Engineer: What surface does this minibinder cover on its target, cytochrome b-c1 complex subunit 7 from Bacillariophycidae?

Target sequence: MATQMFSKGFMNWAAKAYQKSLAGELNKMGLRWEDLIISARAPVTEAMELADPDVMKGRMRRLKRASDLSYKGKVLTDYVDVAKLEPFKFELWDDVKKLQARDEEYAIMNLHKK

Starting binder: MSRLRREIIRLLRRHERYPFPLALVFQEFFPPGDPDFPEFDEDALPEAAEFFLRLIRRAIRVLEQ

Co-folded model of the target and the binder:
């Protein structure tokens, strides 16, 4: 607590600098961070089935576009305005957290059956 | 393994090396007091970094299947 010398202002500046770098990498692919860390496995698959269909269509369009760009060796930022991209928008995460908590609770119950 | 899949894994592994800056980025997208994310301050950065490191490693594991 009092052992660090860095101000919140410096930490916020550092976070913004890192955020810009990560956003640049994501924007070249046309992907969001959420697209990468939320994999198509249970419980994530269940969250995807329950999600707004427009959210899922958007995710699939981003993944297909990223695949096409990767195959062609192109970067998205050459073709679209970066300001229109939302690389850090989360649309599935709240539902994934709920399902992960449920599954962890369920696994604990099954472990105790033994 | 597709070219995009390999590019995503490379990206995730690169950022696996810098979990503290990554935790700071996610503080800005999750409001303070979120019950699933402890408040991130200078003293909580190791816990936040470990949390996001687990997410990254899980994503890599799924992609390598």
């Amino acid at each position: 607590m009092a052992t660090q010398m860095f101000s919140k202002g410096f930490m916020n500046w550092a976070a913004k600098a890192y955020q810009k770098s990560l956003a640049g990498e994501l924007n070249k692919m046309g992907l969001r961070w959420e697209d990468l860390i939320i994999s198509a496995r249970a419980p994530v698959t269940e969250a995807m089935e329950l999600a707004d269909p427009d959210v899922m269509k958007g995710r699939m369009r981003r993944l297909k576009r990223a695949s096409d760009l990767s195959y062609k060796g192109k970067v998205l930022t050459d073709y679209v305005d970066v300001a229109k991209l939302e690389p850090f928008k989360f649309e599935l995460w709240d539902d994934v957290k709920k399902l992960q908590a449920r599954d962890e609770e369920y696994a604990i119950m099954n472990l105790h059956k033994k | 393994m597709s070219r995009l899949r390999r590019e995503i894994i490379r990206l995730l592994r690169r950022h696996e090396r810098y979990p503290f800056p990554l935790a700071l980025v996610f503080q800005e997208f999750f409001p303070p007091g979120d019950p699933d994310f402890p408040e991130f301050d200078e003293d909580a950065l190791p816990e936040a970094a470990e949390f996001f490191l687990r997410l990254i490693r899980r994503a890599i594991r799924v992609l390598e299947q």

Analyst: A largely helical, hydrophobic surface with scattered charges. Binder helix 1 lies against target Glu25, Leu36 and Ser70, helix 2 against target Tyr18, Trp33 and Phe90, and helix 3 against target Ile37 and Trp93. All structures and binding changes here are computed, with no measurement to confirm them.

Engineer: What does the binder mutation Arg14Lys do?

Analyst: It is predicted to boost binding and becomes the current lead. Both positive side chains form a salt bridge with target Glu25, so that pairing alone doesn't explain the gain. Binder Tyr18 also gains contact with target Tyr18.

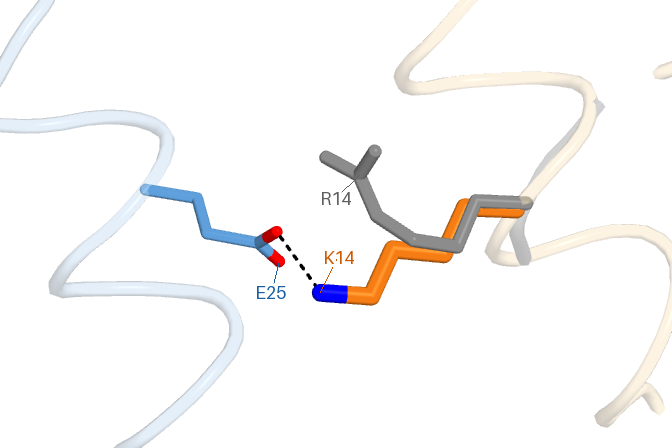
Arg14Lys beside target Glu25, with the old side chain gray, the new one orange and target residues blue. Here and below, any dashes link polar atoms that lie close in one sampled model; a bond that most other predictions lack is treated as absent in the text.

Engineer: And Leu11Asn + Glu28Gln + Glu42Ser on that lead?

Analyst: Predicted affinity is far lower, with no reliable placement of the binder. In the lead, binder Leu11 rests against target Glu25 and Leu36, and binder Glu28 pairs with target Lys16, while binder Glu42 is peripheral. Losing hydrophobic cover or the charge pair could be responsible.

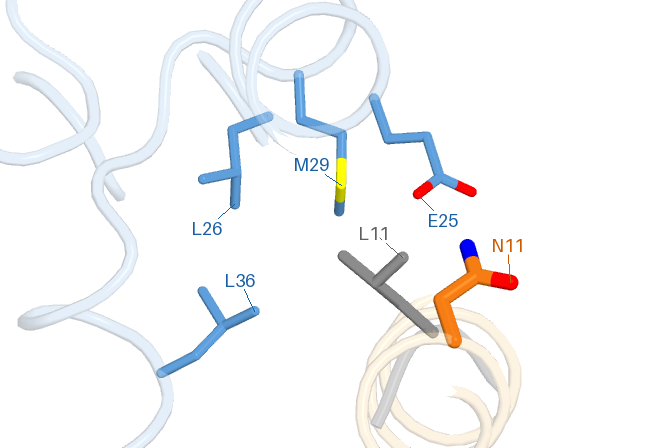
Leu11Asn, overlaid on the earlier pose, near target Glu25 and Leu36.

Engineer: What about Leu11His + Phe30Met + Leu55Tyr?

Analyst: This set is predicted to destabilize the complex greatly, leaving its geometry uncertain. It puts a polar ring at binder position 11, removes an aromatic partner of target Trp93 and adds bulk near target Ile37. Any of these might hurt.

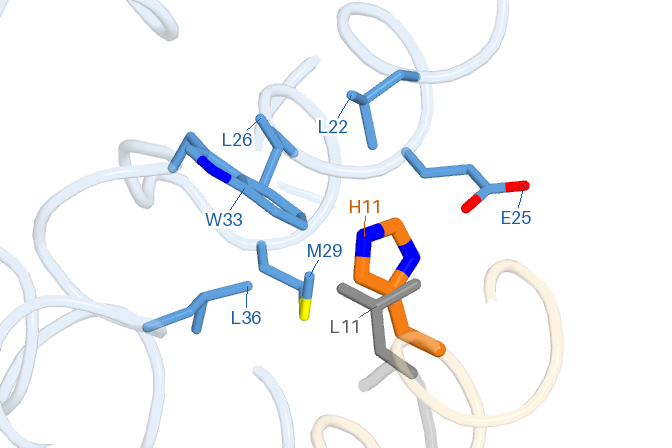
Leu11His among target Glu25, Met29 and Leu36.

Engineer: How does Leu22Val + Asp34Gly + Leu55Val fare?

Analyst: It is predicted to diminish binding. Binder Leu22 spans target Tyr18 and Trp33, whereas the shorter valine only grazes the tyrosine. Glycine forfeits the salt bridge to target Lys97, and binder His15 loses its hydrogen bond to target Glu25. Closer contact between binder Val55 and target Ile37 apparently cannot compensate.

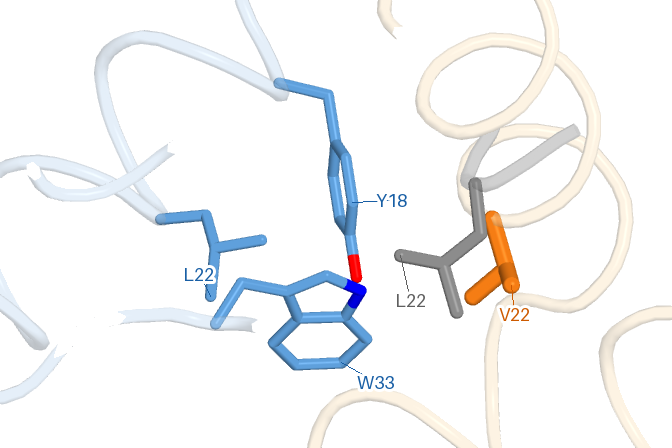
Binder Leu22Val beside target Tyr18, Leu22 and Trp33.

Engineer: What happens with Arg3Gln + Leu12Ser?

Analyst: Predicted affinity is much lower, and no dependable binding arrangement emerges. Binder Arg3 lies against target Ser70 and Tyr71 in the lead, and binder Leu12 against target Trp33 and Leu36. Small, polar serine probably suits that hydrophobic pair poorly, though its effect isn't isolated.

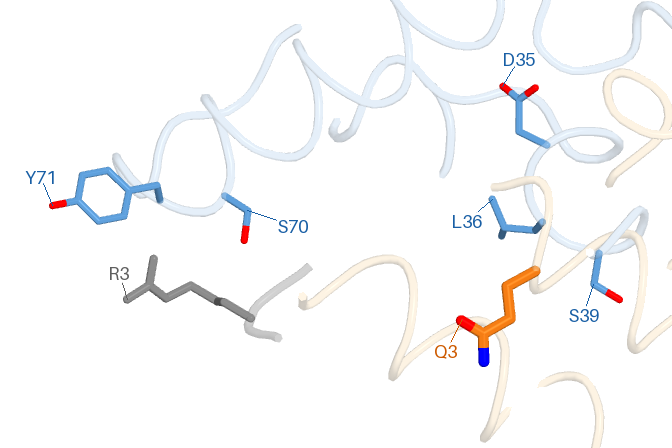
Arg3Gln, overlaid on the earlier pose, near target Ser70 and Tyr71.

Engineer: And Ala59Arg alone?

Analyst: It is predicted to destabilize the complex. Arginine keeps alanine's contact with target Ile37, reaches target Ser39 and hydrogen-bonds to the backbone of target Leu36. However, binder Leu12 leaves that leucine, and binder His15 loses its bond to target Glu25. The added bulk may unsettle helix 1.

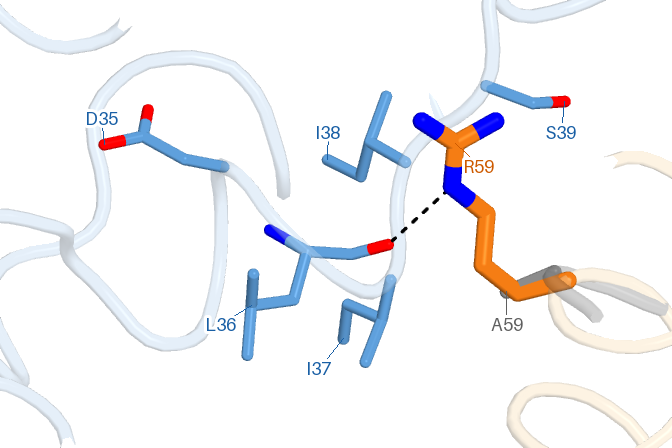
Ala59Arg beside target Leu36, Ile37 and Ser39.

Engineer: What does the round with Leu22Tyr show?

Analyst: Lower predicted affinity. The new ring still meets target Tyr18 but not target Trp33, and binder His15 again loses its bond to target Glu25. Together with the valine variant, this suggests leucine has the shape to bridge both target rings.

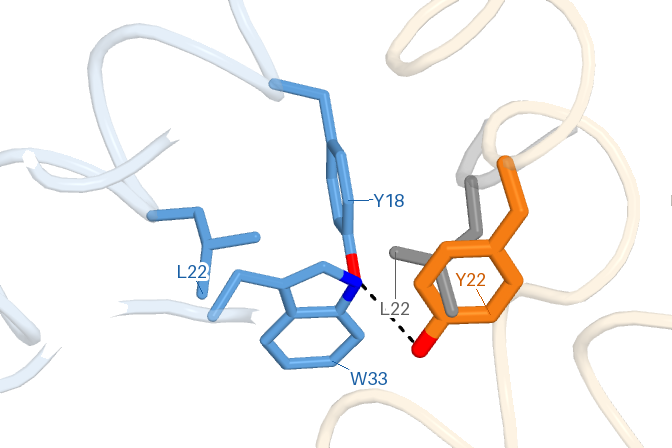
Binder Leu22Tyr beside target Tyr18, Leu22 and Trp33.

Engineer: How about Arg3Phe + Asp36Glu?

Analyst: Predicted affinity is about the same, so the lead stays. Phenylalanine covers target Ser70 and Tyr71 as arginine does. Binder residue 36 shifts from target Lys97 to target Gln100, near the similarly negative target Glu104, with no evident net cost for the pair.

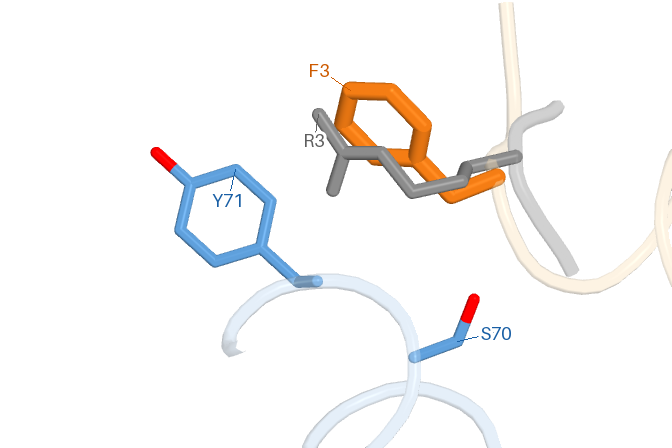
Arg3Phe beside target Ser70 and Tyr71.

Engineer: And Val62Ala?

Analyst: Predicted binding hardly changes, and the mutation isn't kept. Alanine only brushes target Ser39, where valine sits more closely, and binder Val25 leaves target Ala15. Those contacts seem to contribute little.

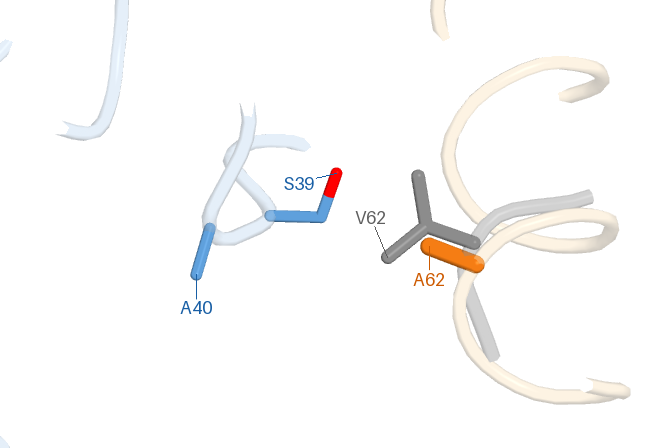
Val62Ala beside target Ser39 and Ala40.

Engineer: What comes of Leu4Val + Lys14Gly + Glu42Thr?

Analyst: The combination is predicted to diminish binding sharply, with no trustworthy pose. Valine shortens a side chain seated against target Ala66, Ser67 and Ser70. Glycine removes the salt bridge to target Glu25 and may loosen the helix. Binder Glu42 only skims target Gln4, making it a less obvious suspect.

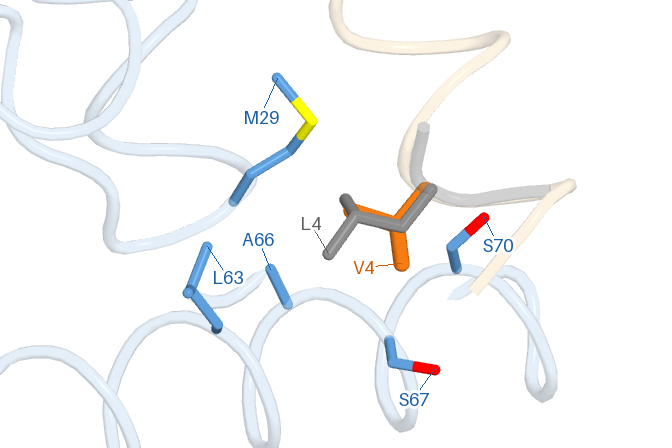
Leu4Val near target Ala66, Ser67 and Ser70.

Engineer: And Pro21Val + Phe26Tyr?

Analyst: Predicted affinity is lower. Binder Pro21 touches target Tyr18, and binder Phe26 nestles among target Trp33, Phe88 and Phe90, but neither replacement holds a consistent contact. Binder His15's bond to target Glu25 is among the other losses. A hydroxyl may fit that aromatic cluster badly, although either mutation could be responsible.

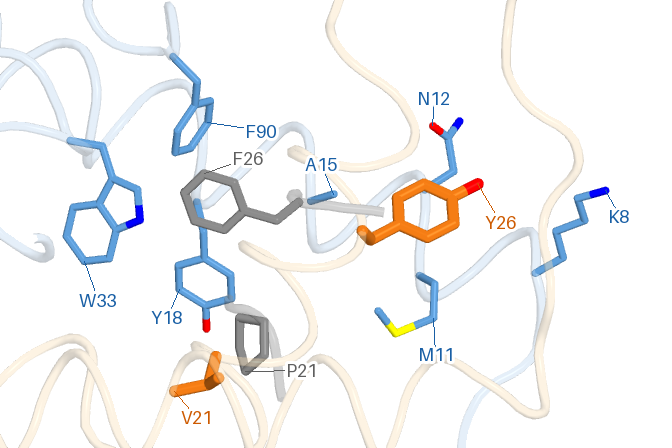
Phe26Tyr + Pro21Val near target Tyr18, Trp33 and Phe90.

Engineer: What does Met1Leu do?

Analyst: It is predicted to diminish binding. At the binder's tip, both side chains make only glancing contact with target Ser67, so the contacts offer no explanation.

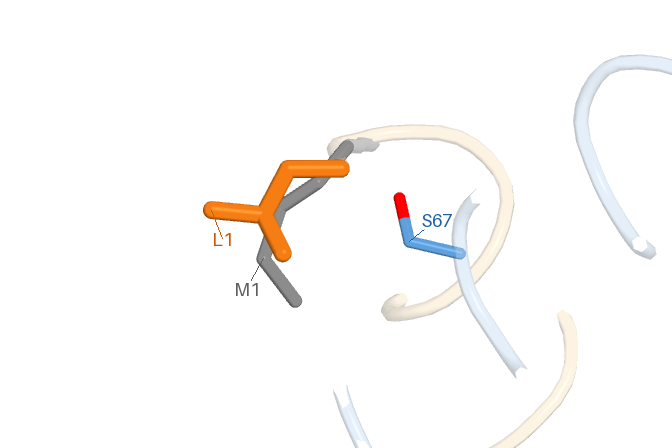
Met1Leu beside target Ser67.

Engineer: How does Arg3Val + Leu4Glu + Leu12Met fare?

Analyst: It is predicted to destabilize the complex severely, and the binder cannot be placed with confidence. Glutamate brings charge where leucine lies against target Ala66, and burying charge is usually costly. Flexible methionine might also fit target Trp33 and Leu36 less well, and valine favors helices less than arginine.

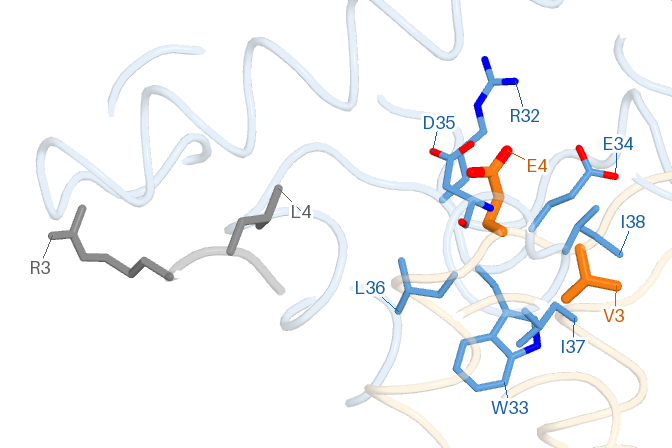
Leu4Glu + Arg3Val, overlaid on the earlier pose, with target Trp33, Asp35 and Leu36.

Engineer: And Arg3Asn by itself?

Analyst: Predicted affinity is essentially unchanged, so the current lead still carries only Arg14Lys. Asparagine retains little of arginine's contact with target Ser70 and Tyr71, suggesting that a long side chain is dispensable here.

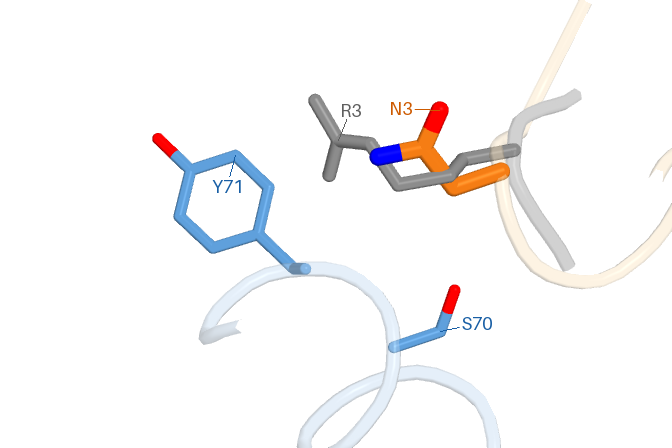
Arg3Asn beside target Ser70 and Tyr71.

Engineer: What about Pro21Phe + Phe51Tyr?

Analyst: The pair is predicted to stabilize the complex and joins the current lead. Where proline meets only target Tyr18, phenylalanine also covers target Ala14 and Ala15, whose small side chains plausibly leave room for a ring. Binder Tyr51 has less contact with target Trp93 than its predecessor, while binder Asp36 gains a salt bridge to target Arg41. Neither mutation can be credited alone.

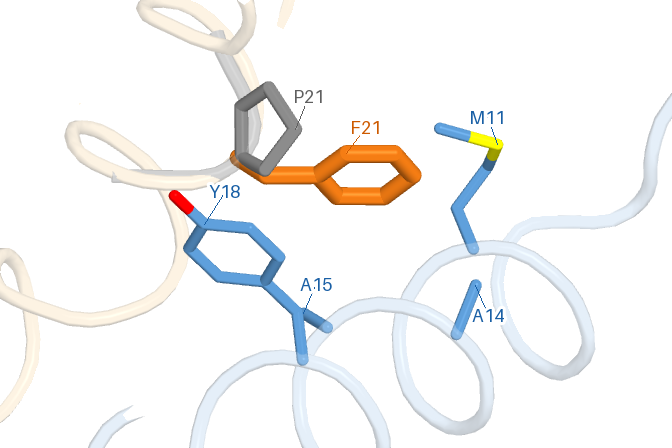
Pro21Phe beside target Met11, Ala14, Ala15 and Tyr18.

Engineer: What does binder Tyr18His do to this lead?

Analyst: It leaves predicted binding about level and isn't adopted in this round. Either ring in this binder loop rests against target Tyr18, which may explain the tolerance.

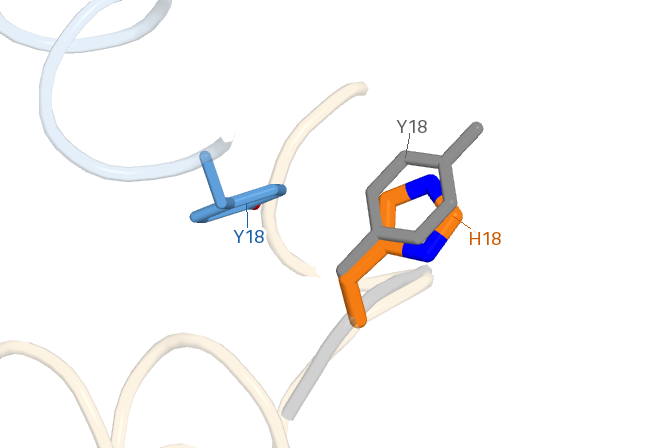
Binder Tyr18His beside target Tyr18.

Engineer: And Leu4Phe + Leu12Tyr + Phe30His?

Analyst: Predicted affinity is far lower. Binder Phe4 adds contacts with target Leu31 and Ser70. Binder Tyr12 hydrogen-bonds to the backbone of target Leu36 but loses target Trp33, and binder His30 loses target Phe90. Helix 3 also gives up contacts, so the larger side chains may shift the binder, though the more polar histidine could matter too.

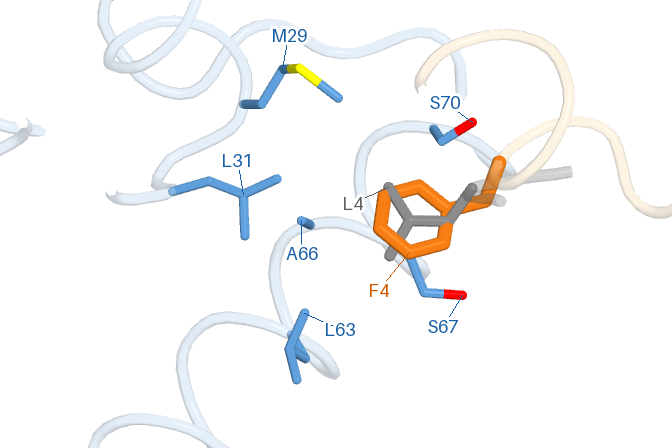
Leu4Phe among target Leu31, Ala66, Ser67 and Ser70.

Engineer: How about Tyr18His + Glu28Asp + Phe52Gln?

Analyst: Predicted affinity is higher, making this the current lead. Binder His18 stays against target Tyr18, binder Asp28 drops a faint contact with target Lys16, and binder Gln52 newly grazes target Trp33. Elsewhere, binder Phe40 meets target Lys8 and binder Tyr51 settles against target Trp93. Tyr18His alone is neutral, so the gain probably involves the other mutations, perhaps indirectly.

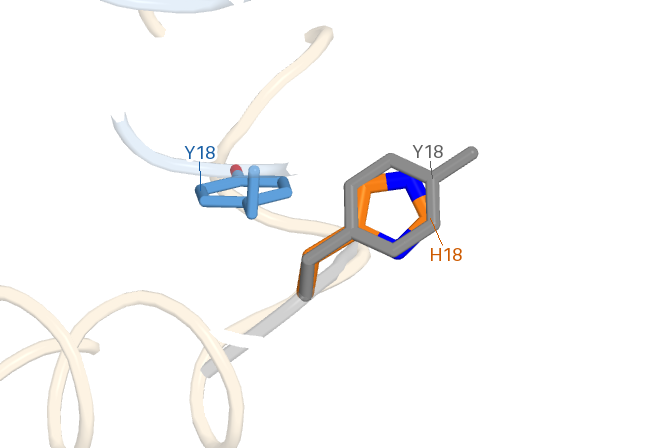
Binder Tyr18His next to target Tyr18.

Engineer: Which design is best overall?

Analyst: The one with Arg14Lys + Tyr18His + Pro21Phe + Glu28Asp + Phe51Tyr + Phe52Gln. Its predicted affinity is far higher than the starting binder's, and its interface is modelled with confidence.

Its sequence: MSRLRREIIRLLRKHERHPFFLALVFQDFFPPGDPDFPEFDEDALPEAAEYQLRLIRRAIRVLEQ

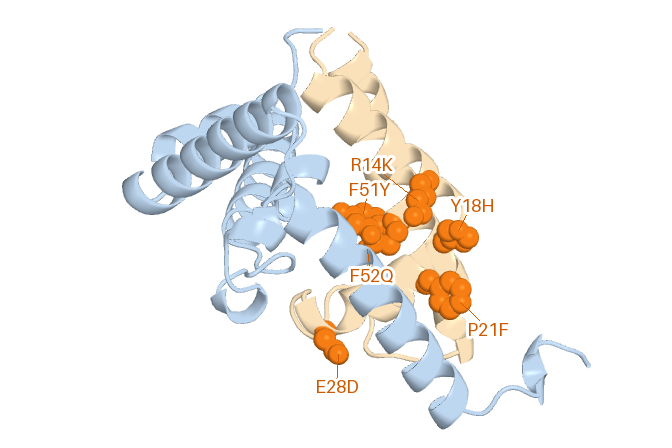
The whole final complex, with the target pale blue, the binder pale orange and mutated side chains as orange spheres.

Engineer: So what does this target want from a binder?

Analyst: The predictions favor closely fitted hydrophobic side chains. That means binder Leu4 against target Ala66, binder Leu11 by target Glu25, binder Leu12 against target Trp33 and Leu36, and binder Leu22 between target Tyr18 and Trp33. They also favor phenylalanines at binder position 21 over target Ala14, position 26 in the aromatic cluster, and position 30 against target Trp93. Target Glu25 is best met by binder Lys14 and His15, whose hydrogen bond disappears in several designs with lower predicted affinity. Binder positions 3, 18 and 62 tolerate some change.

Much of this evidence comes from combined mutations, but it argues against polar or resized replacements for those leucines, a hydroxyl at binder position 26, and a bulky residue at binder position 59, even when it adds contacts.